# Mutations in a minibinder against a mannose-6-phosphate isomerase-like protein

The target is a mannose-6-phosphate isomerase-like protein (cupin superfamily) from Actinomycetes.

Target sequence, possibly a single domain: MPEESPTVAADSLPEQPTVLVLADVHELVDDSRIPSGARWTLAEPGRQLDANLIHLPAGQRVETHTEPDLDVVLVVVAGGGSVGTPNGEQTLADGNIVWLPHGSTRNITAGDSGLSYLTVHRRRPGLQISKRPGH

Starting binder sequence: QYEVTVDGKTFNIEETLGSSVKNFDVEAKSGVKYKILEFKDNELKFSQQQPFKQDYTAKISDDKIVLTLPVGKKEELKLQ

All structures and mutation effects described here come from computation, not laboratory measurement.

## p.Asp7Ser + p.Lys73Ala

What happens when the binder trades two charged residues, loop Asp7 and strand 8 Lys73, for small neutral ones?

Result: Predicted affinity is lower, so the starting design stays. Asp7 rests against target Arg124 and shares a backbone hydrogen bond with target Gly126, while Lys73 only grazes target Ala43. The mutant cannot be placed reliably on the target, leaving the cause uncertain.

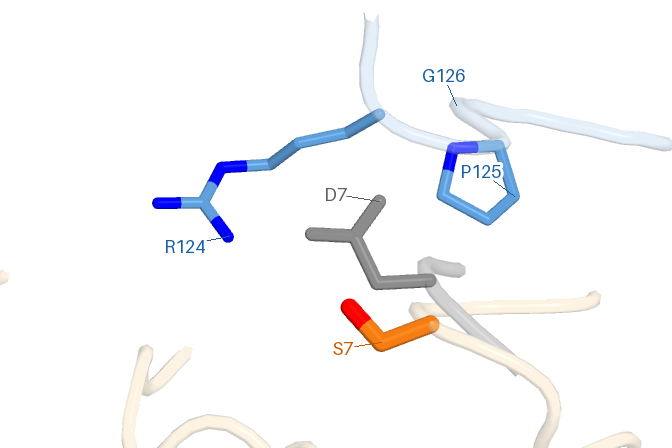
Binder p.Asp7Ser, overlaid on the earlier pose, with the old side chain gray, the new one orange, and target Arg124, Pro125 and Gly126 blue. Dashes in these pictures mark polar contacts in a single prediction; a bond that most other predictions lack is treated as absent in the text.

## p.Glu3Trp + p.Thr5Gln

How does binder strand 1 respond to a bulky tryptophan and a longer polar side chain?

Result: Predicted affinity is about the same, and neither mutation is kept. Glu3 and Thr5 pair through their backbones with target Ser130 and Gln128, and Glu3 also lies against target Arg132. Backbone pairing might tolerate other side chains, but the mutant's position is too uncertain to confirm this.

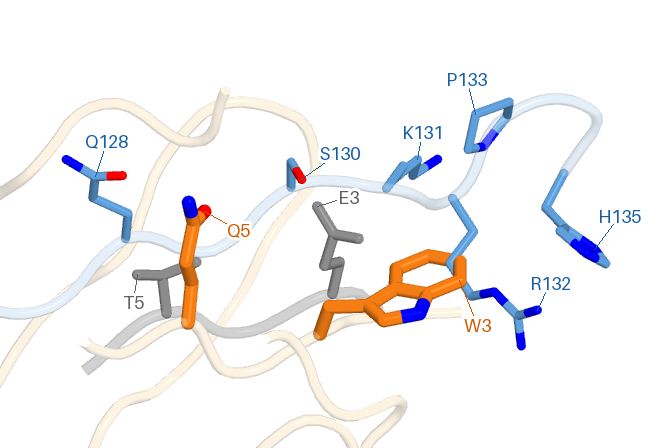
Binder p.Glu3Trp + p.Thr5Gln, overlaid on the earlier pose near target Gln128, Ser130 and Arg132.

## p.Leu69Asn

What if Leu69, on binder strand 7, becomes a polar residue of similar size?

Result: The mutant is expected to be a stronger binder and becomes the best design so far. Leu69 sits against target Ala43, whereas Asn69 lightly brushes target Thr41 and Ala43. An amide may suit the neighborhood of the threonine hydroxyl, though such faint contacts do not establish the reason.

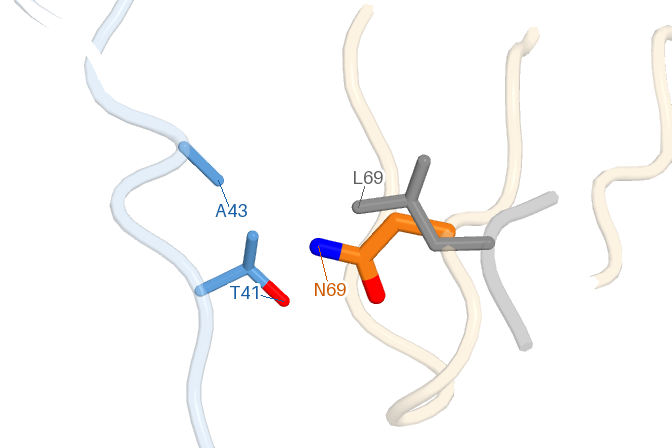
Binder p.Leu69Asn beside target Thr41 and Ala43.

## p.Thr5Ser + p.Pro51Leu

What comes of removing a methyl group on binder strand 1 and replacing a loop proline with leucine?

Result: This pair lowers predicted affinity and is dropped. Ser5 keeps the backbone bond to target Gln128, and Leu51 presses on target Val62, which proline only skims. However, the binder shifts. Its Tyr2 and Val4 leave target Ile129, Val4 and Val6 meet target Leu127, and Glu3 loses a salt bridge to target Arg132. The rearrangement may cost more than it adds.

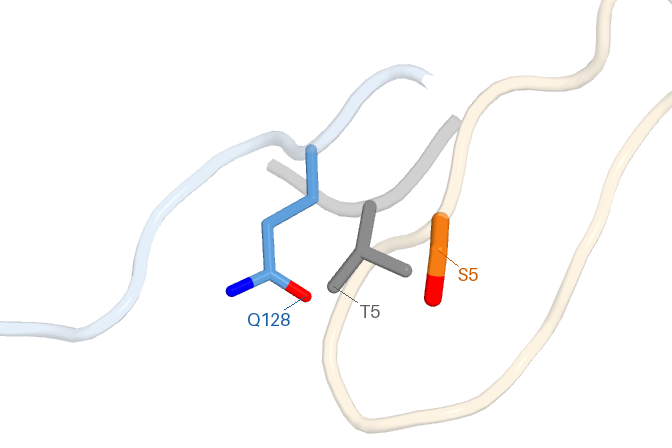
Binder p.Thr5Ser next to target Gln128.

## p.Phe52Gln + p.Gln54Met

How does the binder fare when loop position 52 turns polar and strand 6 position 54 turns hydrophobic?

Result: Predicted affinity is higher, and both mutations carry forward. Phe52 contacts target Gly37, Ala38 and Ile54; Gln52 keeps the Ile54 contact and hydrogen bonds to target Tyr117. Met54 settles against target Ala38 and Asn52, which glutamine hardly reaches. Binder Asn69 also gains a hydrogen bond to target Thr41, although Glu3 loses its salt bridge. Either mutation, or both, could supply the benefit.

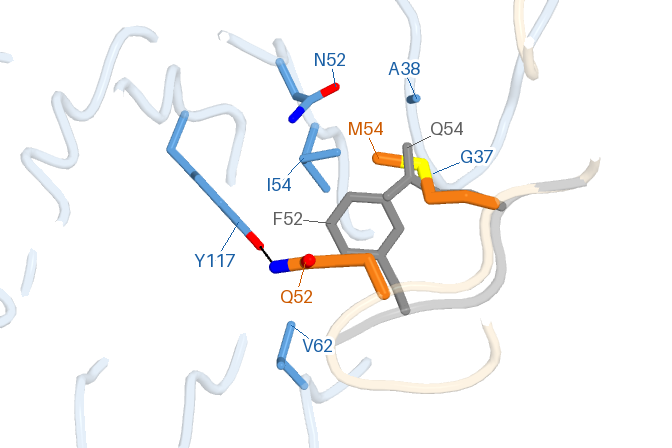
Binder p.Phe52Gln + p.Gln54Met among target Ala38, Asn52, Ile54 and Tyr117.

## p.Ile65Met

Does it matter whether binder strand 7 carries branched isoleucine or flexible methionine?

Result: Methionine is expected to give a weaker binder, so Ile65 stays. Both side chains touch target Ile129, but in the mutant, binder Ile60 loses contact with that residue, while binder Tyr34 meets target Gly126. Isoleucine's shape may hold the hydrophobic cluster around Ile129 together better.

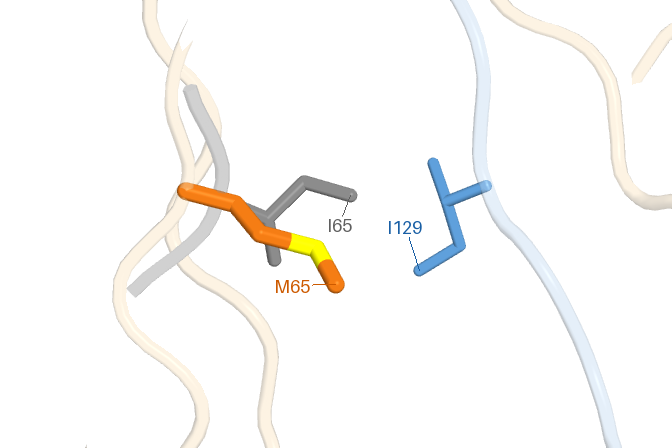
Binder p.Ile65Met facing target Ile129.

## p.Val4Ile + p.Phe46Tyr

What is the effect of an extra carbon on binder strand 1 and an extra hydroxyl on strand 5?

Result: With higher predicted affinity, this mutant becomes the best design so far. Val4 only skims target Leu127 and Gln128, whereas Ile4 rests against Leu127. Tyr46 preserves the ring's contact with that same leucine, and binder Tyr34 reaches target Gly126. Fuller packing is a plausible explanation, though the mutations are not separated here.

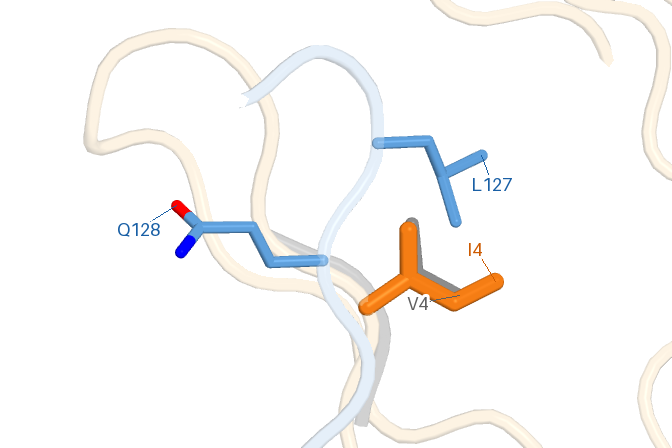
Binder p.Val4Ile alongside target Leu127 and Gln128.

## p.Val6Leu + p.Lys73Arg

What follows from a longer hydrophobic side chain on binder strand 1 and a different positive group on strand 8?

Result: A stronger binder is predicted, and both mutations are kept. Leu6, like valine, contacts target Leu127. Arg73 retains lysine's contact with target Ala43 and adds a salt bridge to target Glu44, perhaps through its longer reach. Binder Tyr2 and Ile4 now meet target Ile129, while Ile4 leaves Leu127 and binder Glu15 loses its salt bridge to target Arg132. Charge pairing and repacking may both contribute.

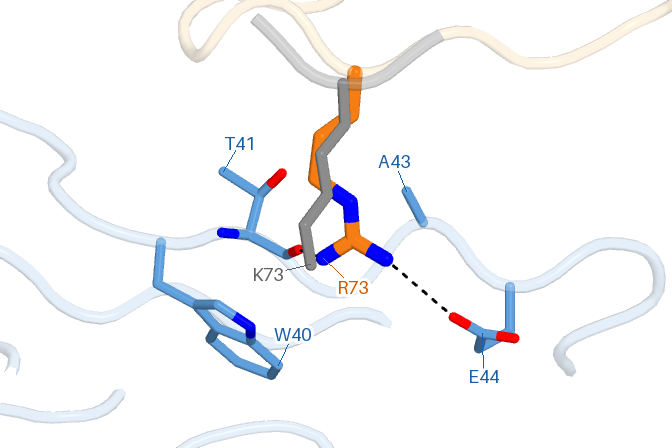
Binder p.Lys73Arg with target Trp40, Thr41, Ala43 and Glu44.

## p.Ile4Val

What if position 4 on binder strand 1 returns to valine?

Result: Predicted affinity is essentially unchanged, and Ile4 remains. Either residue contacts target Ile129, so the extra carbon seems unimportant in this setting. That hints at a role for Tyr46 in the earlier paired gain, but the surrounding design has changed since.

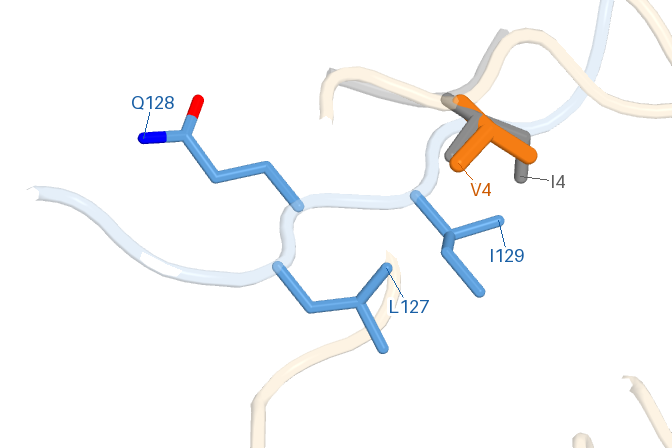
Binder p.Ile4Val near target Leu127, Gln128 and Ile129.

## p.Leu44Tyr + p.Ile65Leu

How do an aromatic ring on binder strand 5 and altered branching on strand 7 affect the design?

Result: Predicted affinity is far lower, and the pair is discarded. Leu44 scarcely reaches target Leu127, while Tyr44 lies against target Ile129, which position 65 still touches. Binder Leu77 loses its contact with Leu127. The larger ring, the new branching or both may distort the packing around these two target side chains.

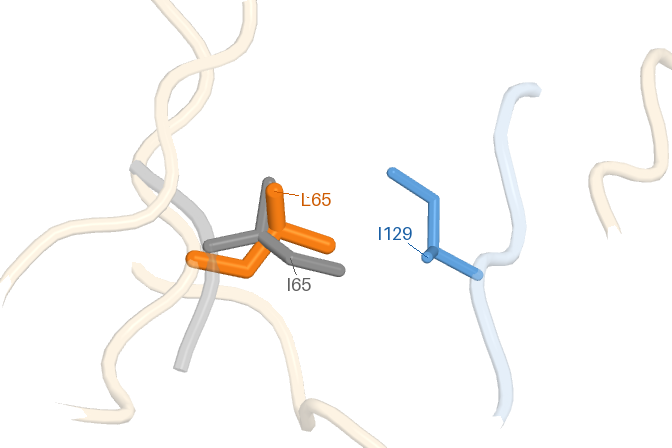
Binder p.Ile65Leu beside target Ile129.

## p.Glu3His

What changes when histidine replaces the acidic Glu3 on binder strand 1?

Result: The mutant is expected to bind more weakly, so Glu3 stays. His3 keeps the backbone bond to target Ser130, hydrogen bonds to the backbone of target Lys131, and touches target Arg132 and Pro133. The salt bridge to Arg132 disappears, as does binder Gln1's backbone bond to it, and Tyr2 and Ile4 leave target Ile129. Since an earlier mutant improves despite losing this bridge, the wider disturbance may matter too.

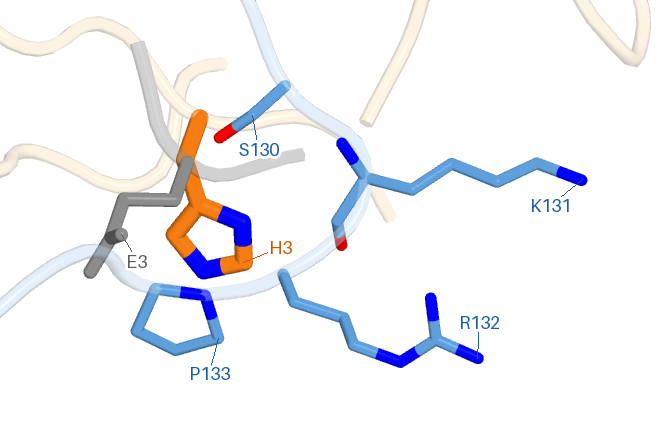
Binder p.Glu3His near target Ser130 through Pro133, with the old binder overlaid on the new pose.

## p.Gln80Ser

Does side-chain length matter at the binder's C-terminus?

Result: Serine gives lower predicted affinity and is not kept. Gln80 forms backbone hydrogen bonds with target Ile129 and Lys131 and leans on target Ser130; Ser80 only grazes these residues. The longer side chain may help hold the terminal backbone in place for pairing.

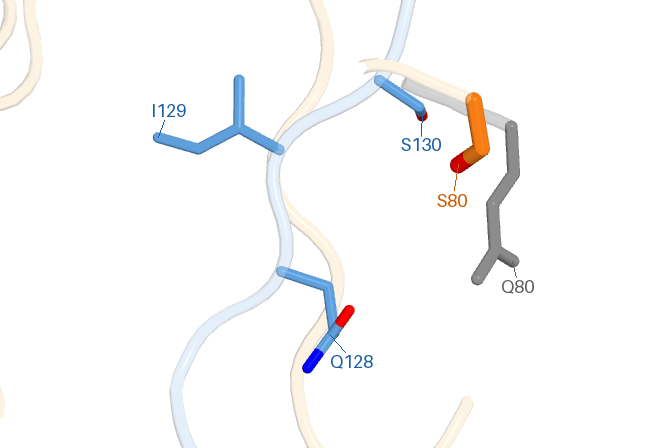
Binder p.Gln80Ser next to target Gln128, Ile129 and Ser130.

## p.Leu6Gln + p.Gln52Val

What if binder position 6, on strand 1, becomes polar while loop position 52 becomes hydrophobic?

Result: A much weaker binder is expected, and the best design so far stands. Leu6 sits against target Leu127, but Gln6 makes only glancing contact. Val52, like glutamine, touches target Ile54. Binder Tyr2 and Ile4 also lose target Ile129, and Asp7 loses target Arg124. An amide probably suits Leu127 poorly, although valine may share responsibility.

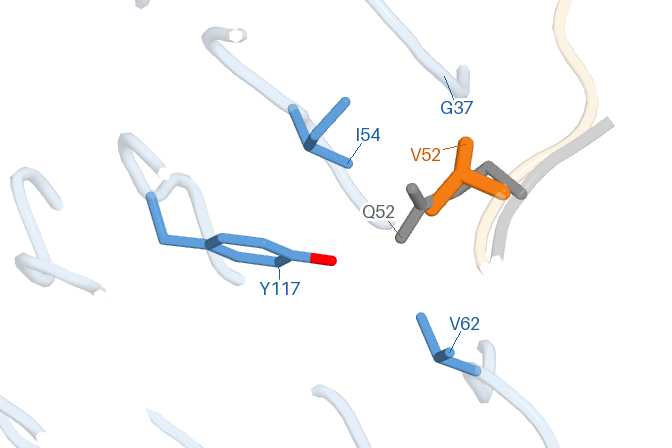
Binder p.Gln52Val among target Gly37, Ile54, Val62 and Tyr117.

## p.Glu3Asp + p.Glu75Phe

How does the binder respond when one glutamate, on strand 1, shortens and another, on strand 8, turns aromatic?

Result: Predicted affinity is lower, so both glutamates remain. Asp3 preserves the backbone bond to target Ser130 and the salt bridge to target Arg132, though not the packing against it. Phe75 finds no lasting contact, whereas Glu75 pairs with target Arg47 and Arg123. Losing those salt bridges is the likelier cause.

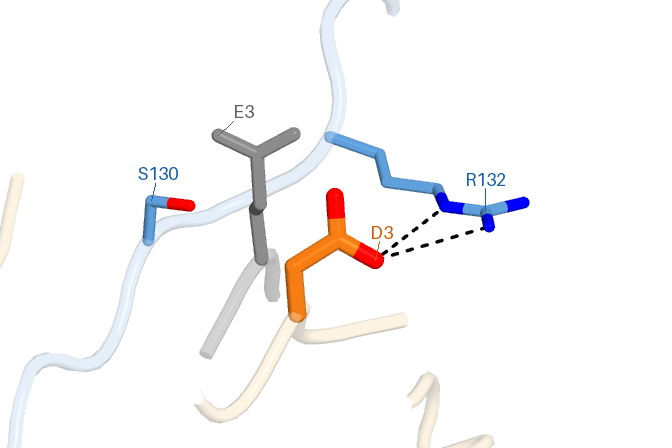
Binder p.Glu3Asp with target Ser130 and Arg132.

## p.Tyr46Glu + p.Leu77Lys

What do charged side chains do at these positions on binder strands 5 and 8?

Result: The mutant has far lower predicted affinity and is set aside. Tyr46 and Leu77 both lie against target Leu127. No dependable placement emerges for the mutant, but burying charges beside a leucine would probably be costly.

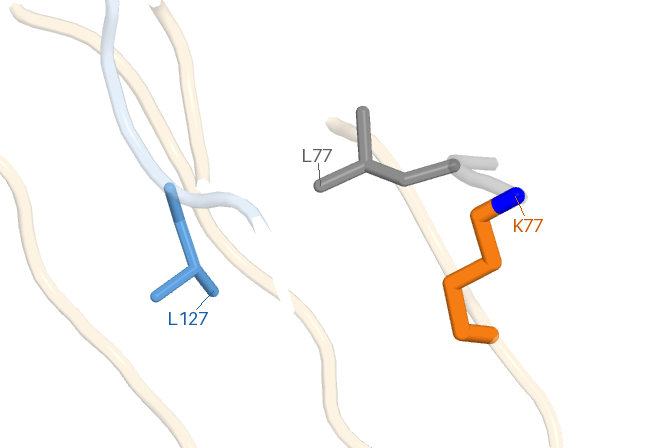
Binder p.Leu77Lys, overlaid on the earlier pose beside target Leu127.

## p.Asp7Gln

What happens when the binder's loop Asp7 becomes a longer, neutral amide?

Result: This is expected to be a weaker binder, and Asp7 is retained. Gln7 still touches target Arg124 but loses aspartate's hydrogen bonding to the backbone of target Gly126. The short acidic side chain may better fit this loop and the nearby positive charge.

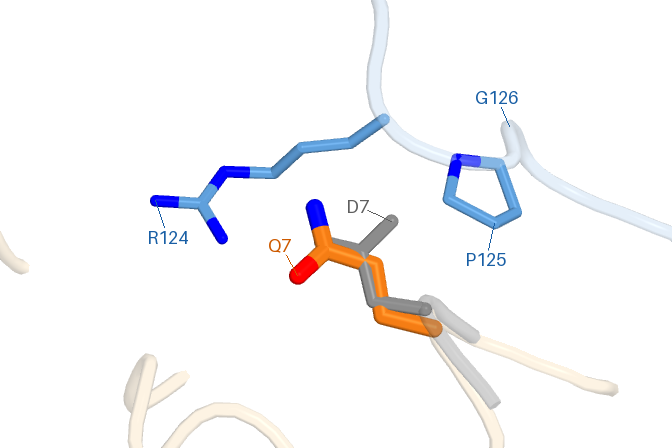
Binder p.Asp7Gln near target Arg124, Pro125 and Gly126.

## The resulting design

The best design overall carries p.Val4Ile + p.Val6Leu + p.Phe46Tyr + p.Phe52Gln + p.Gln54Met + p.Leu69Asn + p.Lys73Arg. Its predicted affinity is far higher than that of the starting design, and its interface is modelled with confidence.

Final binder sequence: QYEITLDGKTFNIEETLGSSVKNFDVEAKSGVKYKILEFKDNELKYSQQQPQKMDYTAKISDDKIVLTNPVGRKEELKLQ

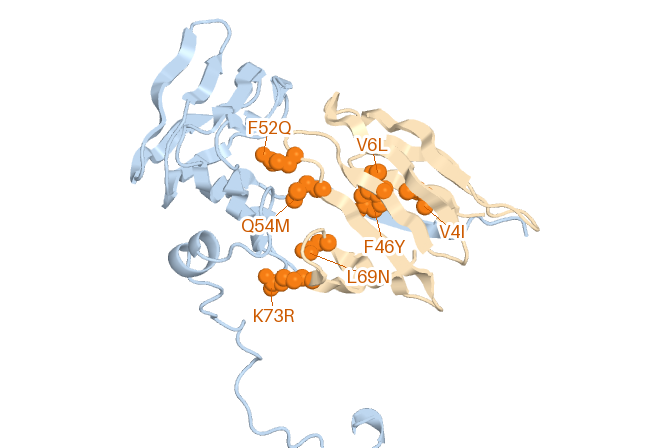
The whole final complex, with the target pale blue, the binder pale orange, and side chains that differ from the start as orange spheres.

## What this target wants from a binder

The predictions favor a binder that pairs its backbone with the target segment from Gly126 to Arg132, here through binder Gln1, Glu3, Thr5, Asp7 and Gln80. They also favor hydrophobic cover for that segment: binder Leu6, Tyr46 and Leu77 around target Leu127, and binder Tyr2, Ile4, Ile60, Ile65 and Leu79 around target Ile129. Position 4 accepts valine too, whereas position 65 does best with isoleucine among the residues tried.

Around this core, the favored design matches charges, with binder Glu3 opposite target Arg132, Arg73 opposite target Glu44, and Glu75 opposite target Arg47 and Arg123. Polar Asn69 is preferred to leucine near target Thr41, and binder Gln52 and Met54 are favored as a pair near target Ile54 and Ala38.

The predictions argue against histidine at binder position 3, glutamine at 7 and serine at 80. Paired mutations, whose separate effects are less certain, also caution against charges or amides around target Leu127, extra bulk at binder position 44, and removing the acid at 75.